# Reading the HemY site: how antibody side chains met a greasy strand and its acidic rim

The residue that gives this site its character is a glutamate at the end of a target helix, within reach of both antibody chains and beside a strand lined with hydrophobic side chains. The target is the heme biosynthesis protein HemY from a Tissierellia bacterium, possibly only one domain of it. The binder is an antibody Fv. Every structure here was computed, and every verdict on binding is a model's estimate of interface quality, with no experiment behind it.

Target sequence: MLINTTKETVDEIKKVIEEYPEEGSCVRIFLAGMGCSGPAFGLALDERGEKDLYYESEGQGFVMESSFYEEYGDFNIEYADGGYIVRPVNAPAAFNGCASCAGGCN

Starting binder: VH: QVQLVQSGGGLVQPGGSLRVSCAASGFTFSDYFMDWVRQAPGKGFEWVGRSASQPYGDTTEYAASVRGRFTISRHTSEDLLYLELNTVKTEDTAVYFCARGSGIYGGIVASSIPLDIWGQGTMVTVSS VL: DIQMTQSPSSVSASVGDRVIITCRASQGRSKYLAWYQQKPGRAPRLLIYDASKLQSGVPSRFSGRGSGTEFTLTINSLQPEDFATYYCQQLYRYPLTFGGGTKVEIK

Here is the predicted structure of the unmutated complex.
Amino acid sequence: MLINTTKETVDEIKKVIEEYPEEGSCVRIFLAGMGCSGPAFGLALDERGEKDLYYESEGQGFVMESSFYEEYGDFNIEYADGGYIVRPVNAPAAFNGCASCAGGCN
Amino acid sequence: QVQLVQSGGGLVQPGGSLRVSCAASGFTFSDYFMDWVRQAPGKGFEWVGRSASQPYGDTTEYAASVRGRFTISRHTSEDLLYLELNTVKTEDTAVYFCARGSGIYGGIVASSIPLDIWGQGTMVTVSS
Amino acid sequence: DIQMTQSPSSVSASVGDRVIITCRASQGRSKYLAWYQQKPGRAPRLLIYDASKLQSGVPSRFSGRGSGTEFTLTINSLQPEDFATYYCQQLYRYPLTFGGGTKVEIK
């Protein structure tokens, strides 16, 4: 498992961790939902669990479940324009019935 | 001050369509995940779906029971959340609640996104 | 889907009693559980998030514990206003399923 990030991005993440230390010291990558462009991903504070893969990038620990990694692979994470861009390095498999932006991925 | 006020609902025939609305006030609507949850009369809750916040492209997720029939959308300039119910069935009869997902700070989810603010509920009755 | 089994389905108790409600998930993680209170004809109220953290404005007689797949809500000294139905919700994987509920009746 590889998580590509930058020092600038990790510095922003660590500000949130320092403000909410009881919420976890690792960053979890999770699926927020499905949109027209495919899945959208987010970052959450958490601790490493039994089913998690772990990777340290720029001095920050990142976690995701092994089954999540099997589906989406490695990630790029960048802080830009006041937000986080969280995207898989490789596109996920397509063509599972996502037909309309207005309907989400129904 | 922070509140969700619902409107719409009522009686609809099987196979018909209906829209339920949820008006947000007192918070920055685009920063929050928003959910729909329903409760059939005398029963517990069924999660219907989720609209992610704007940083996640306003993406959606649905329960299997409503996927392909229901659509969650937002009118962001008016702070409105919609649930469009299409091809309705009698088992869709329920009180529909909108709810706000909490715990996002600095663009990061600091908690598990529990539903901290709920609307008053809107009854939808599917009957011939 | 993650199945949520909540017990008991109902309980009758007196003011001042300790009430314990249990929620079991077919799979889960400790951070990803919430507890809600619902009074008849009303919207639910968030009580506990992240399994054990008290929501702002909720009385300290409410507490939550658990990890993995086993979770409890405790009402340490039941008050008349605590007559309600209580629900757990797992927040780990879509769909975000609820327990079947526990009706607390005050004698």

That glutamate is Glu23. Binder residues carry the prefix H: or L: and are numbered sequentially along each chain; target residues have no prefix. In the starting model, L:Lys31 and L:Lys53 formed salt bridges with Glu23, while L:Arg29 paired with Asp52. CDR-H3 covered the hydrophobic part, with H:Ile108 against Ile13, Val16, Leu43, Ala44, Leu45 and Tyr84. Each candidate below was compared with the baseline, the best design up to that point.

## The light-chain rim and its charges

The first candidate combined valine in place of H:Gly106 with leucine in place of L:Arg29. It scored far below the baseline, which stayed unchanged. H:Gly106 had only grazed Val16 and Tyr84, whereas L:Arg29 had a salt bridge with Asp52 despite sitting near the like-charged Arg28. The new model was too uncertain to read contacts from. Leucine cannot replace an arginine's charge, which may have contributed, but the pair was not separated.

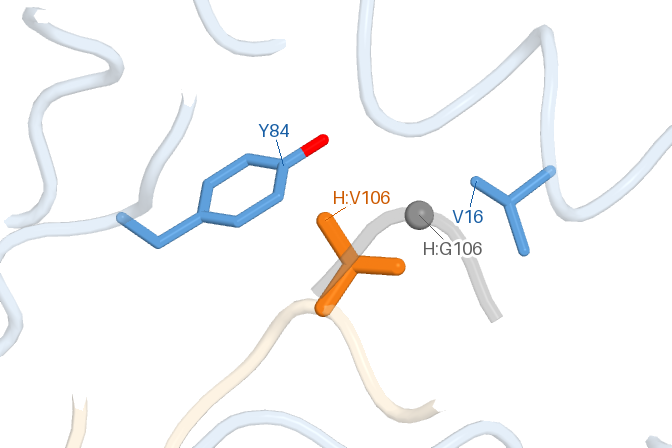
Valine (orange) in place of H:Gly106 (gray), laid onto the earlier design's pose, with the target's Val16 and Tyr84 in blue. The close-ups each come from a single predicted structure, whose polar contacts are dashed; the text follows the consensus of the predictions, so the two can differ.

The next candidate put glutamate in place of both L:Arg29 and L:Lys53. It was predicted to be deleterious, and the baseline was kept. The old residues had made salt bridges with Asp52 and Glu23. In the new model, L:Glu29 lay against the target's Lys51, and L:Glu53 had no lasting contact. Reversing two positive charges beside an acidic surface probably cost attraction, though the share of each edit is unknown.

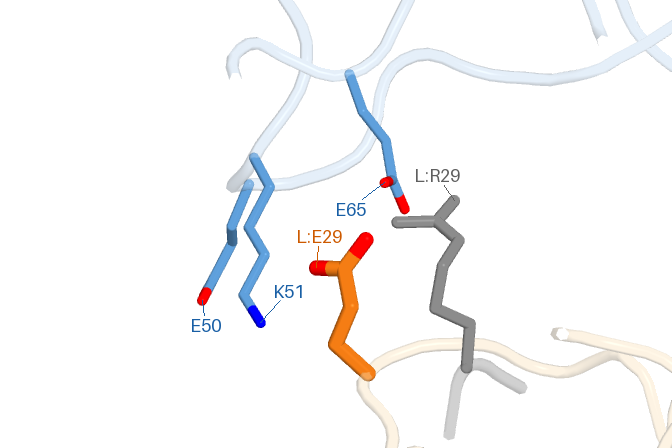
Glutamate in place of L:Arg29, with the old binder laid onto the new pose and the target's Glu50, Lys51 and Glu65 shown.

A single edit followed in CDR-L3: phenylalanine in place of L:Tyr92. It was predicted to bind worse than the baseline, so tyrosine stayed. L:Tyr92 had hydrogen-bonded to Glu65 and packed against it; L:Phe92 kept no steady target contact. Elsewhere, L:Tyr32 gained packing on Arg28, while the backbone hydrogen bond from H:Phe70 to Asn106 disappeared. The likeliest reason is the missing hydroxyl, without which the ring could not hydrogen-bond to Glu65.

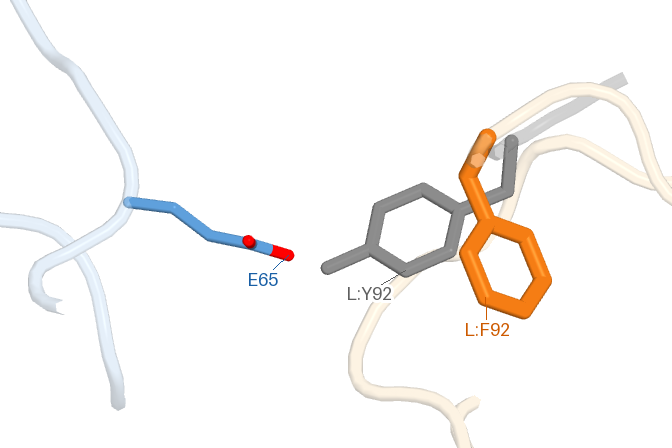
Phenylalanine in place of L:Tyr92, with the target's Glu65.

## The heavy-chain loop over the strand

Attention then moved to CDR-H3, with tryptophan in place of H:Tyr105 and alanine in place of H:Val109. Together these edits were computed to be strongly unfavorable, and neither was kept. H:Tyr105 had packed on Tyr20. H:Val109 had packed on Phe30 and Ala44, while its backbone hydrogen-bonded with those of Leu43 and Leu45. No reliable new pose emerged. Alanine offers less hydrophobic surface than valine, a possible factor, but the result belongs to the pair.

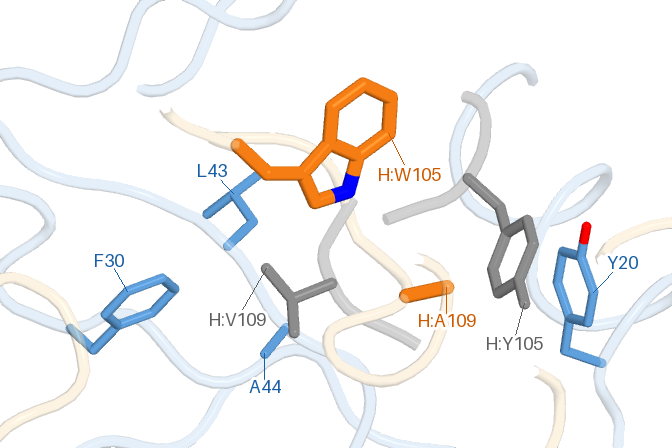
Alanine in place of H:Val109 and tryptophan in place of H:Tyr105, with the target's Tyr20, Phe30, Leu43 and Ala44.

Another pair placed phenylalanine at H:Tyr105 and serine at H:Gly106. This candidate scored below the baseline, which again stood. H:Phe105 still packed on Tyr20, as the tyrosine had. H:Ser106 lightly met Tyr84, where glycine had grazed both Val16 and Tyr84. These small shifts do not explain the result.

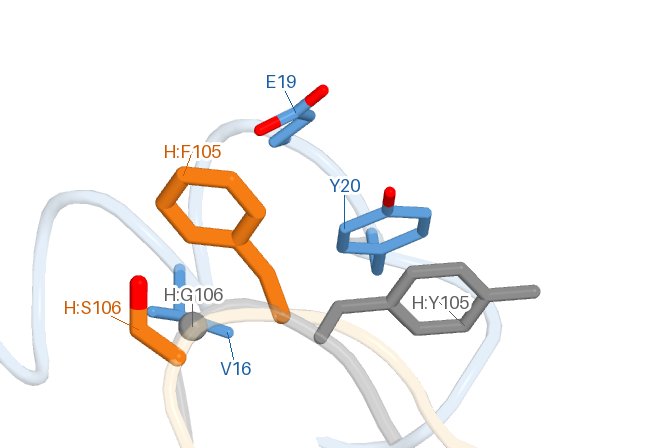
Phenylalanine in place of H:Tyr105 and serine in place of H:Gly106, with the target's Val16, Glu19 and Tyr20.

Further along the loop, glycine went in place of H:Ser111. The edit was predicted to be beneficial and became part of the baseline. H:Ser111 had only brushed Glu23; H:Gly111 lay lightly against Glu23, Ala44 and Leu45, and L:Tyr94 gained packing on Leu31. With no side chain to accommodate, the loop may have settled more easily against the target.

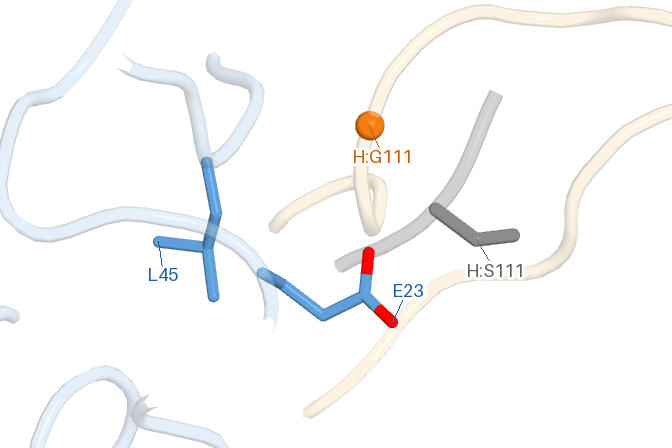
Glycine in place of H:Ser111, with the target's Glu23 and Leu45.

## Light-chain contacts with Asp46 and Glu65

On this updated baseline, one candidate carried tyrosine in place of L:Lys31 and arginine in place of L:Tyr92. It was predicted to bind far worse, and both edits were dropped. L:Lys31 had made a salt bridge with Asp46; L:Tyr31 merely skimmed Asp46 and Glu47. At position 92, tyrosine's hydrogen bonds to Glu65 and Ser67 gave way to arginine's salt bridge with Glu65, with packing on Glu65 retained. L:Tyr94 also lost its packing on Leu31. The loss of lysine's positive charge near acids may have outweighed the new salt bridge.

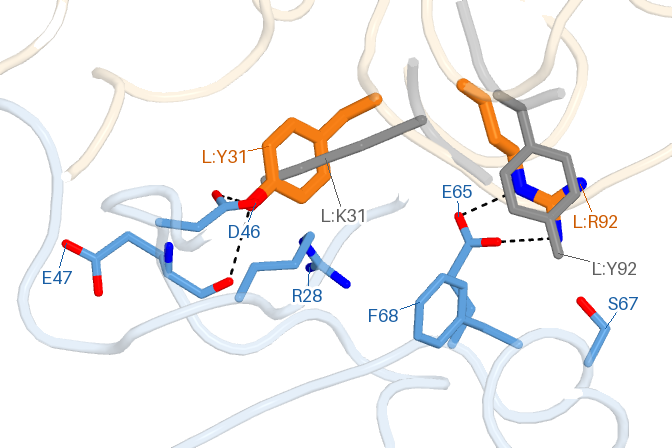
Arginine in place of L:Tyr92 and tyrosine in place of L:Lys31, with the target's Arg28, Asp46, Glu47, Glu65, Ser67 and Phe68.

## The tip of CDR-H3 and its neighbors

Next came valine in place of H:Ala110, together with phenylalanine in place of L:Tyr92. The pair was predicted to boost binding by a large margin, and both edits entered the baseline. H:Ala110 had scarcely reached Glu23, whereas H:Val110 packed on Tyr20 and Glu23. L:Phe92 gave up the hydrogen bonds to Glu65 and Ser67, keeping a light touch on Glu65. Several heavy-chain contacts also went: H:Phe33 with Phe30, H:Thr59 with Gly35, and the side-chain hydrogen bond from H:Glu61 to the backbone of Met34. Valine's larger hydrophobic surface is the likelier source of the gain, since phenylalanine alone had scored lower on the original baseline, but valine was not tested alone.

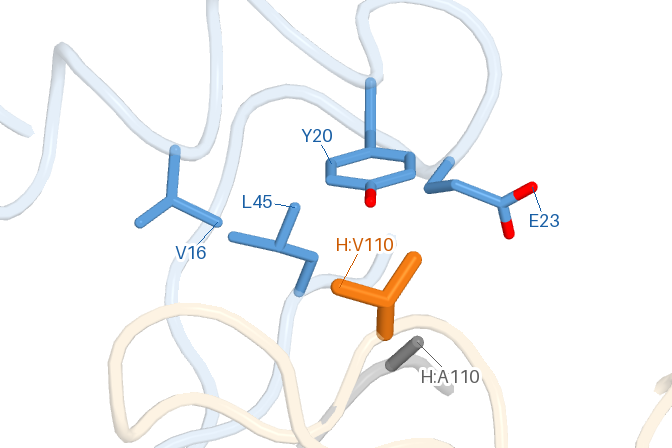
Valine in place of H:Ala110, with the target's Val16, Tyr20, Glu23 and Leu45.

Phenylalanine in place of H:Tyr105 then returned, paired with arginine in place of H:Val110. That candidate scored far below the baseline and was set aside. H:Phe105 kept the packing on Tyr20. H:Arg110 packed on Glu23 but no longer on Tyr20, and H:Thr59 regained contact with Gly35. A charged arginine may suit this partly hydrophobic spot less well than valine, although the pair leaves that unproven.

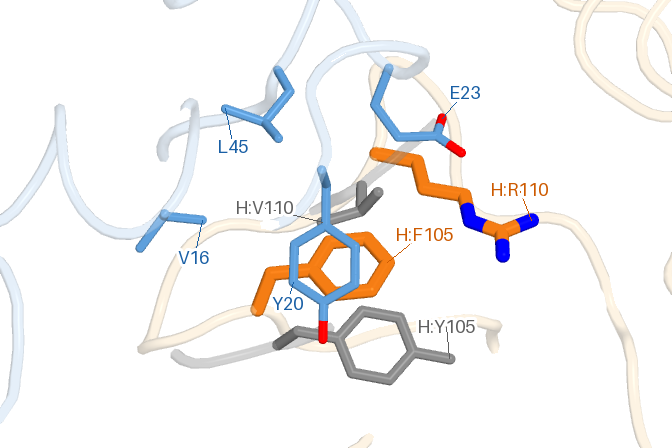
Arginine in place of H:Val110 and phenylalanine in place of H:Tyr105, with the target's Val16, Tyr20, Glu23 and Leu45.

The following candidate had isoleucine in place of H:Gly107 and asparagine in place of L:Phe92. It was computed to be highly unfavorable, leaving the baseline as it was. H:Gly107 had just met Tyr84, while H:Ile107 packed on Gly83 and Tyr84. Both L:Phe92 and L:Asn92 touched Glu65 only lightly, and H:Thr59 gained packing on Gly35. The contacts, if anything richer, do not account for the drop.

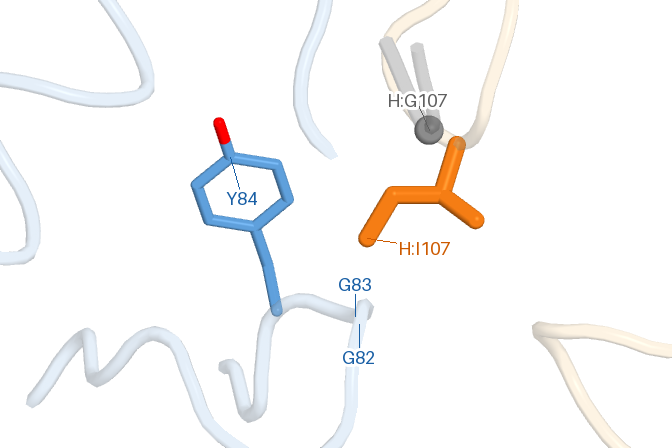
Isoleucine in place of H:Gly107, with the target's Gly82, Gly83 and Tyr84.

Phenylalanine in place of H:Ile108 was tried with arginine in place of L:Tyr32. The combination was predicted to diminish binding severely, and neither edit was retained. H:Phe108 kept all the hydrophobic contacts of isoleucine and added Val27. L:Tyr32 had packed on Asp46 and hydrogen-bonded to it; L:Arg32 formed a salt bridge there but came close to Arg28. Gains included H:Phe33 on Phe30, H:Ala52 on Ala32 and L:Arg29 on Lys51. Repulsion between the two arginines may have hurt, but the edits were not separated.

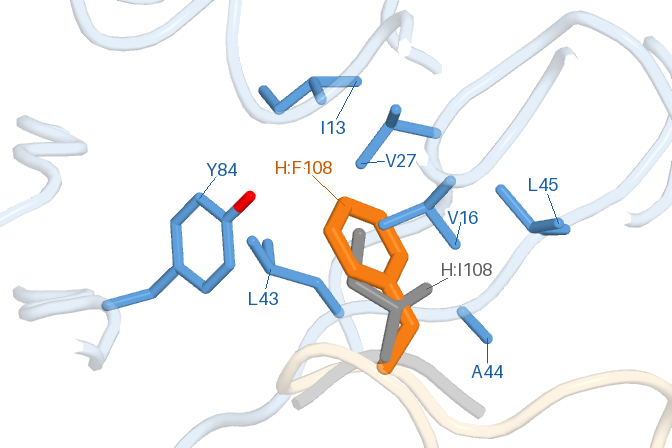
Phenylalanine in place of H:Ile108, with the target's Ile13, Val16, Val27, Leu43, Ala44, Leu45 and Tyr84.

## CDR-H1 on the strand

In CDR-H1, tryptophan took the place of H:Phe33 as a lone edit. It was predicted to be strongly deleterious, so phenylalanine remained. H:Phe33 had packed on Ala32, and H:Trp33 packed on both Phe30 and Ala32. The extra contact did not rescue the score; the bulkier ring system may simply have fitted less well.

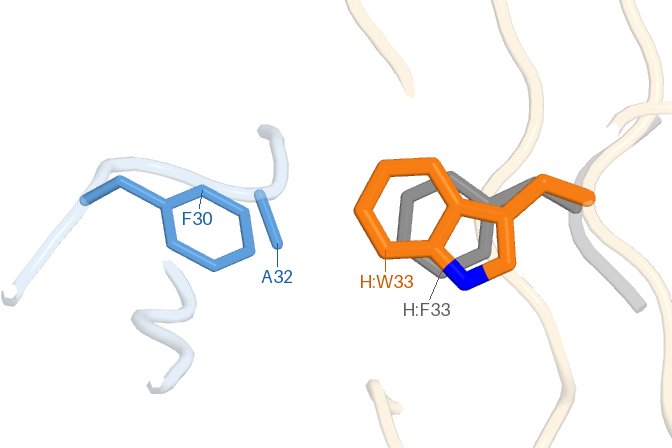
Tryptophan in place of H:Phe33, with the target's Phe30 and Ala32.

## The helix face and CDR-H2

One candidate joined tryptophan in place of H:Tyr105 to lysine in place of L:Arg29. It came out far worse than the baseline, which did not change. H:Trp105 reached Val16, Glu19 and Tyr20, where tyrosine had packed on Tyr20 alone. L:Arg29 had formed a salt bridge with Glu50, but L:Lys29 only brushed that residue, and L:Tyr32 lost its packing on Asp46. The weakened charge pairing is a plausible cause, though tryptophan's part cannot be ruled out.

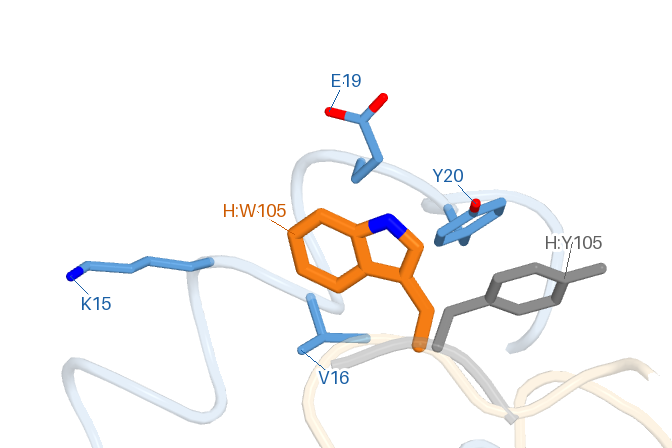
Tryptophan in place of H:Tyr105, with the target's Lys15, Val16, Glu19 and Tyr20.

Another pair set glycine in place of H:Ser53 and leucine in place of H:Gly106. It was predicted to bind better, and both edits were carried forward. Neither residue at position 53 had a steady target contact. H:Leu106 packed on Val16, which glycine had barely met. H:Tyr105 also gained Val16, H:Phe33 gained Phe30 and H:Ala52 gained Ala32, while H:Val110 lost its packing on Glu23. Leucine's hydrophobic contact with Val16 probably helped, but glycine's contribution was not isolated.

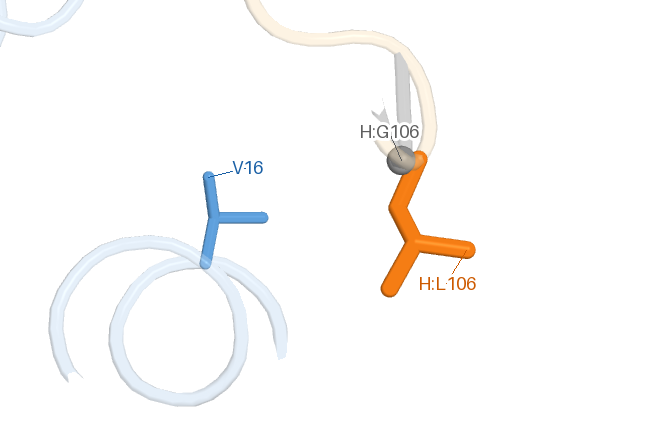
Leucine in place of H:Gly106, with the target's Val16.

## The light chain beside Glu23 and Asp52

In CDR-L2, threonine was placed at L:Asp50. The edit was predicted to be neutral, so the baseline kept aspartate. L:Asp50 had sat near Glu23, a like charge, and L:Thr50 touched Glu23 only faintly. Easing that repulsion may have been offset by the loss of L:Tyr94's packing on Ala32.

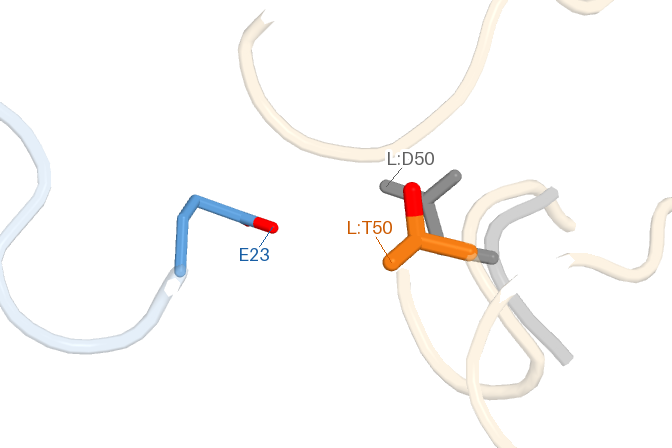
Threonine in place of L:Asp50, with the target's Glu23.

Valine in place of L:Arg29 was also tested alone. It scored below the baseline, and arginine was retained. L:Arg29 had formed salt bridges with Asp52 and Glu65 while lying near Arg28; L:Val29 had no steady target contact. The backbone hydrogen bond from H:Gly111 to Glu23 vanished, as did the side-chain hydrogen bonds from L:Lys31 to the backbones of Glu23 and Leu45. An uncharged valine could not replace the salt bridges, the probable reason for the decline.

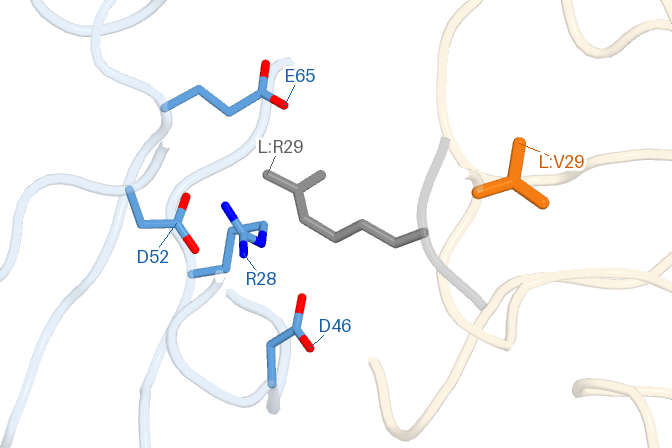
Valine in place of L:Arg29, with the target's Arg28, Asp46, Asp52 and Glu65.

The best design overall was therefore the baseline carrying H:Gly53, H:Leu106, H:Val110, H:Gly111 and L:Phe92. It was predicted to bind far better than the starting design.

Final binder: VH: QVQLVQSGGGLVQPGGSLRVSCAASGFTFSDYFMDWVRQAPGKGFEWVGRSAGQPYGDTTEYAASVRGRFTISRHTSEDLLYLELNTVKTEDTAVYFCARGSGIYLGIVVGSIPLDIWGQGTMVTVSS VL: DIQMTQSPSSVSASVGDRVIITCRASQGRSKYLAWYQQKPGRAPRLLIYDASKLQSGVPSRFSGRGSGTEFTLTINSLQPEDFATYYCQQLFRYPLTFGGGTKVEIK

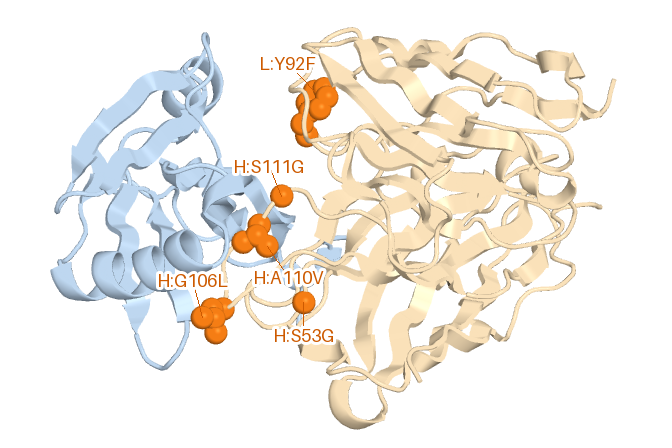
The whole final complex, with the target in pale blue, the binder in pale orange and the side chains that differ from the start as orange spheres.

## What this target wants from a binder

The predictions favored a hydrophobic CDR-H3 over the strand and helix, framed by positive charge from the light chain. H:Ile108 and H:Val109 filled the center in the final model. Valine at H:110 and leucine at H:106 looked useful, but each arrived with a second edit. Position 106 was not open to just any side chain: valine and serine there appeared in losing pairs. Glycine at H:111 had clearer support, having been tested alone.

Around the acidic rim, the safest choice was to keep L:Arg29. Leucine, glutamate, lysine and valine all appeared in lower-scoring candidates, with valine alone confirming the position's importance. Keeping L:Lys31 and L:Lys53 was also favored, though their replacements were tested only in pairs. L:Asp50 tolerated threonine.

Bigger was not reliably better. Tryptophan at H:33 was strongly disfavored on its own, and phenylalanine or tryptophan at H:105 never featured in a winning candidate, although neither was isolated. Phenylalanine at L:92 depended on context: it lowered the score alone at first, then formed part of a strongly favored pair. The broader lesson was to match hydrophobic side chains to the strand and positive ones to the acids, and not to treat added contacts as proof of a better interface.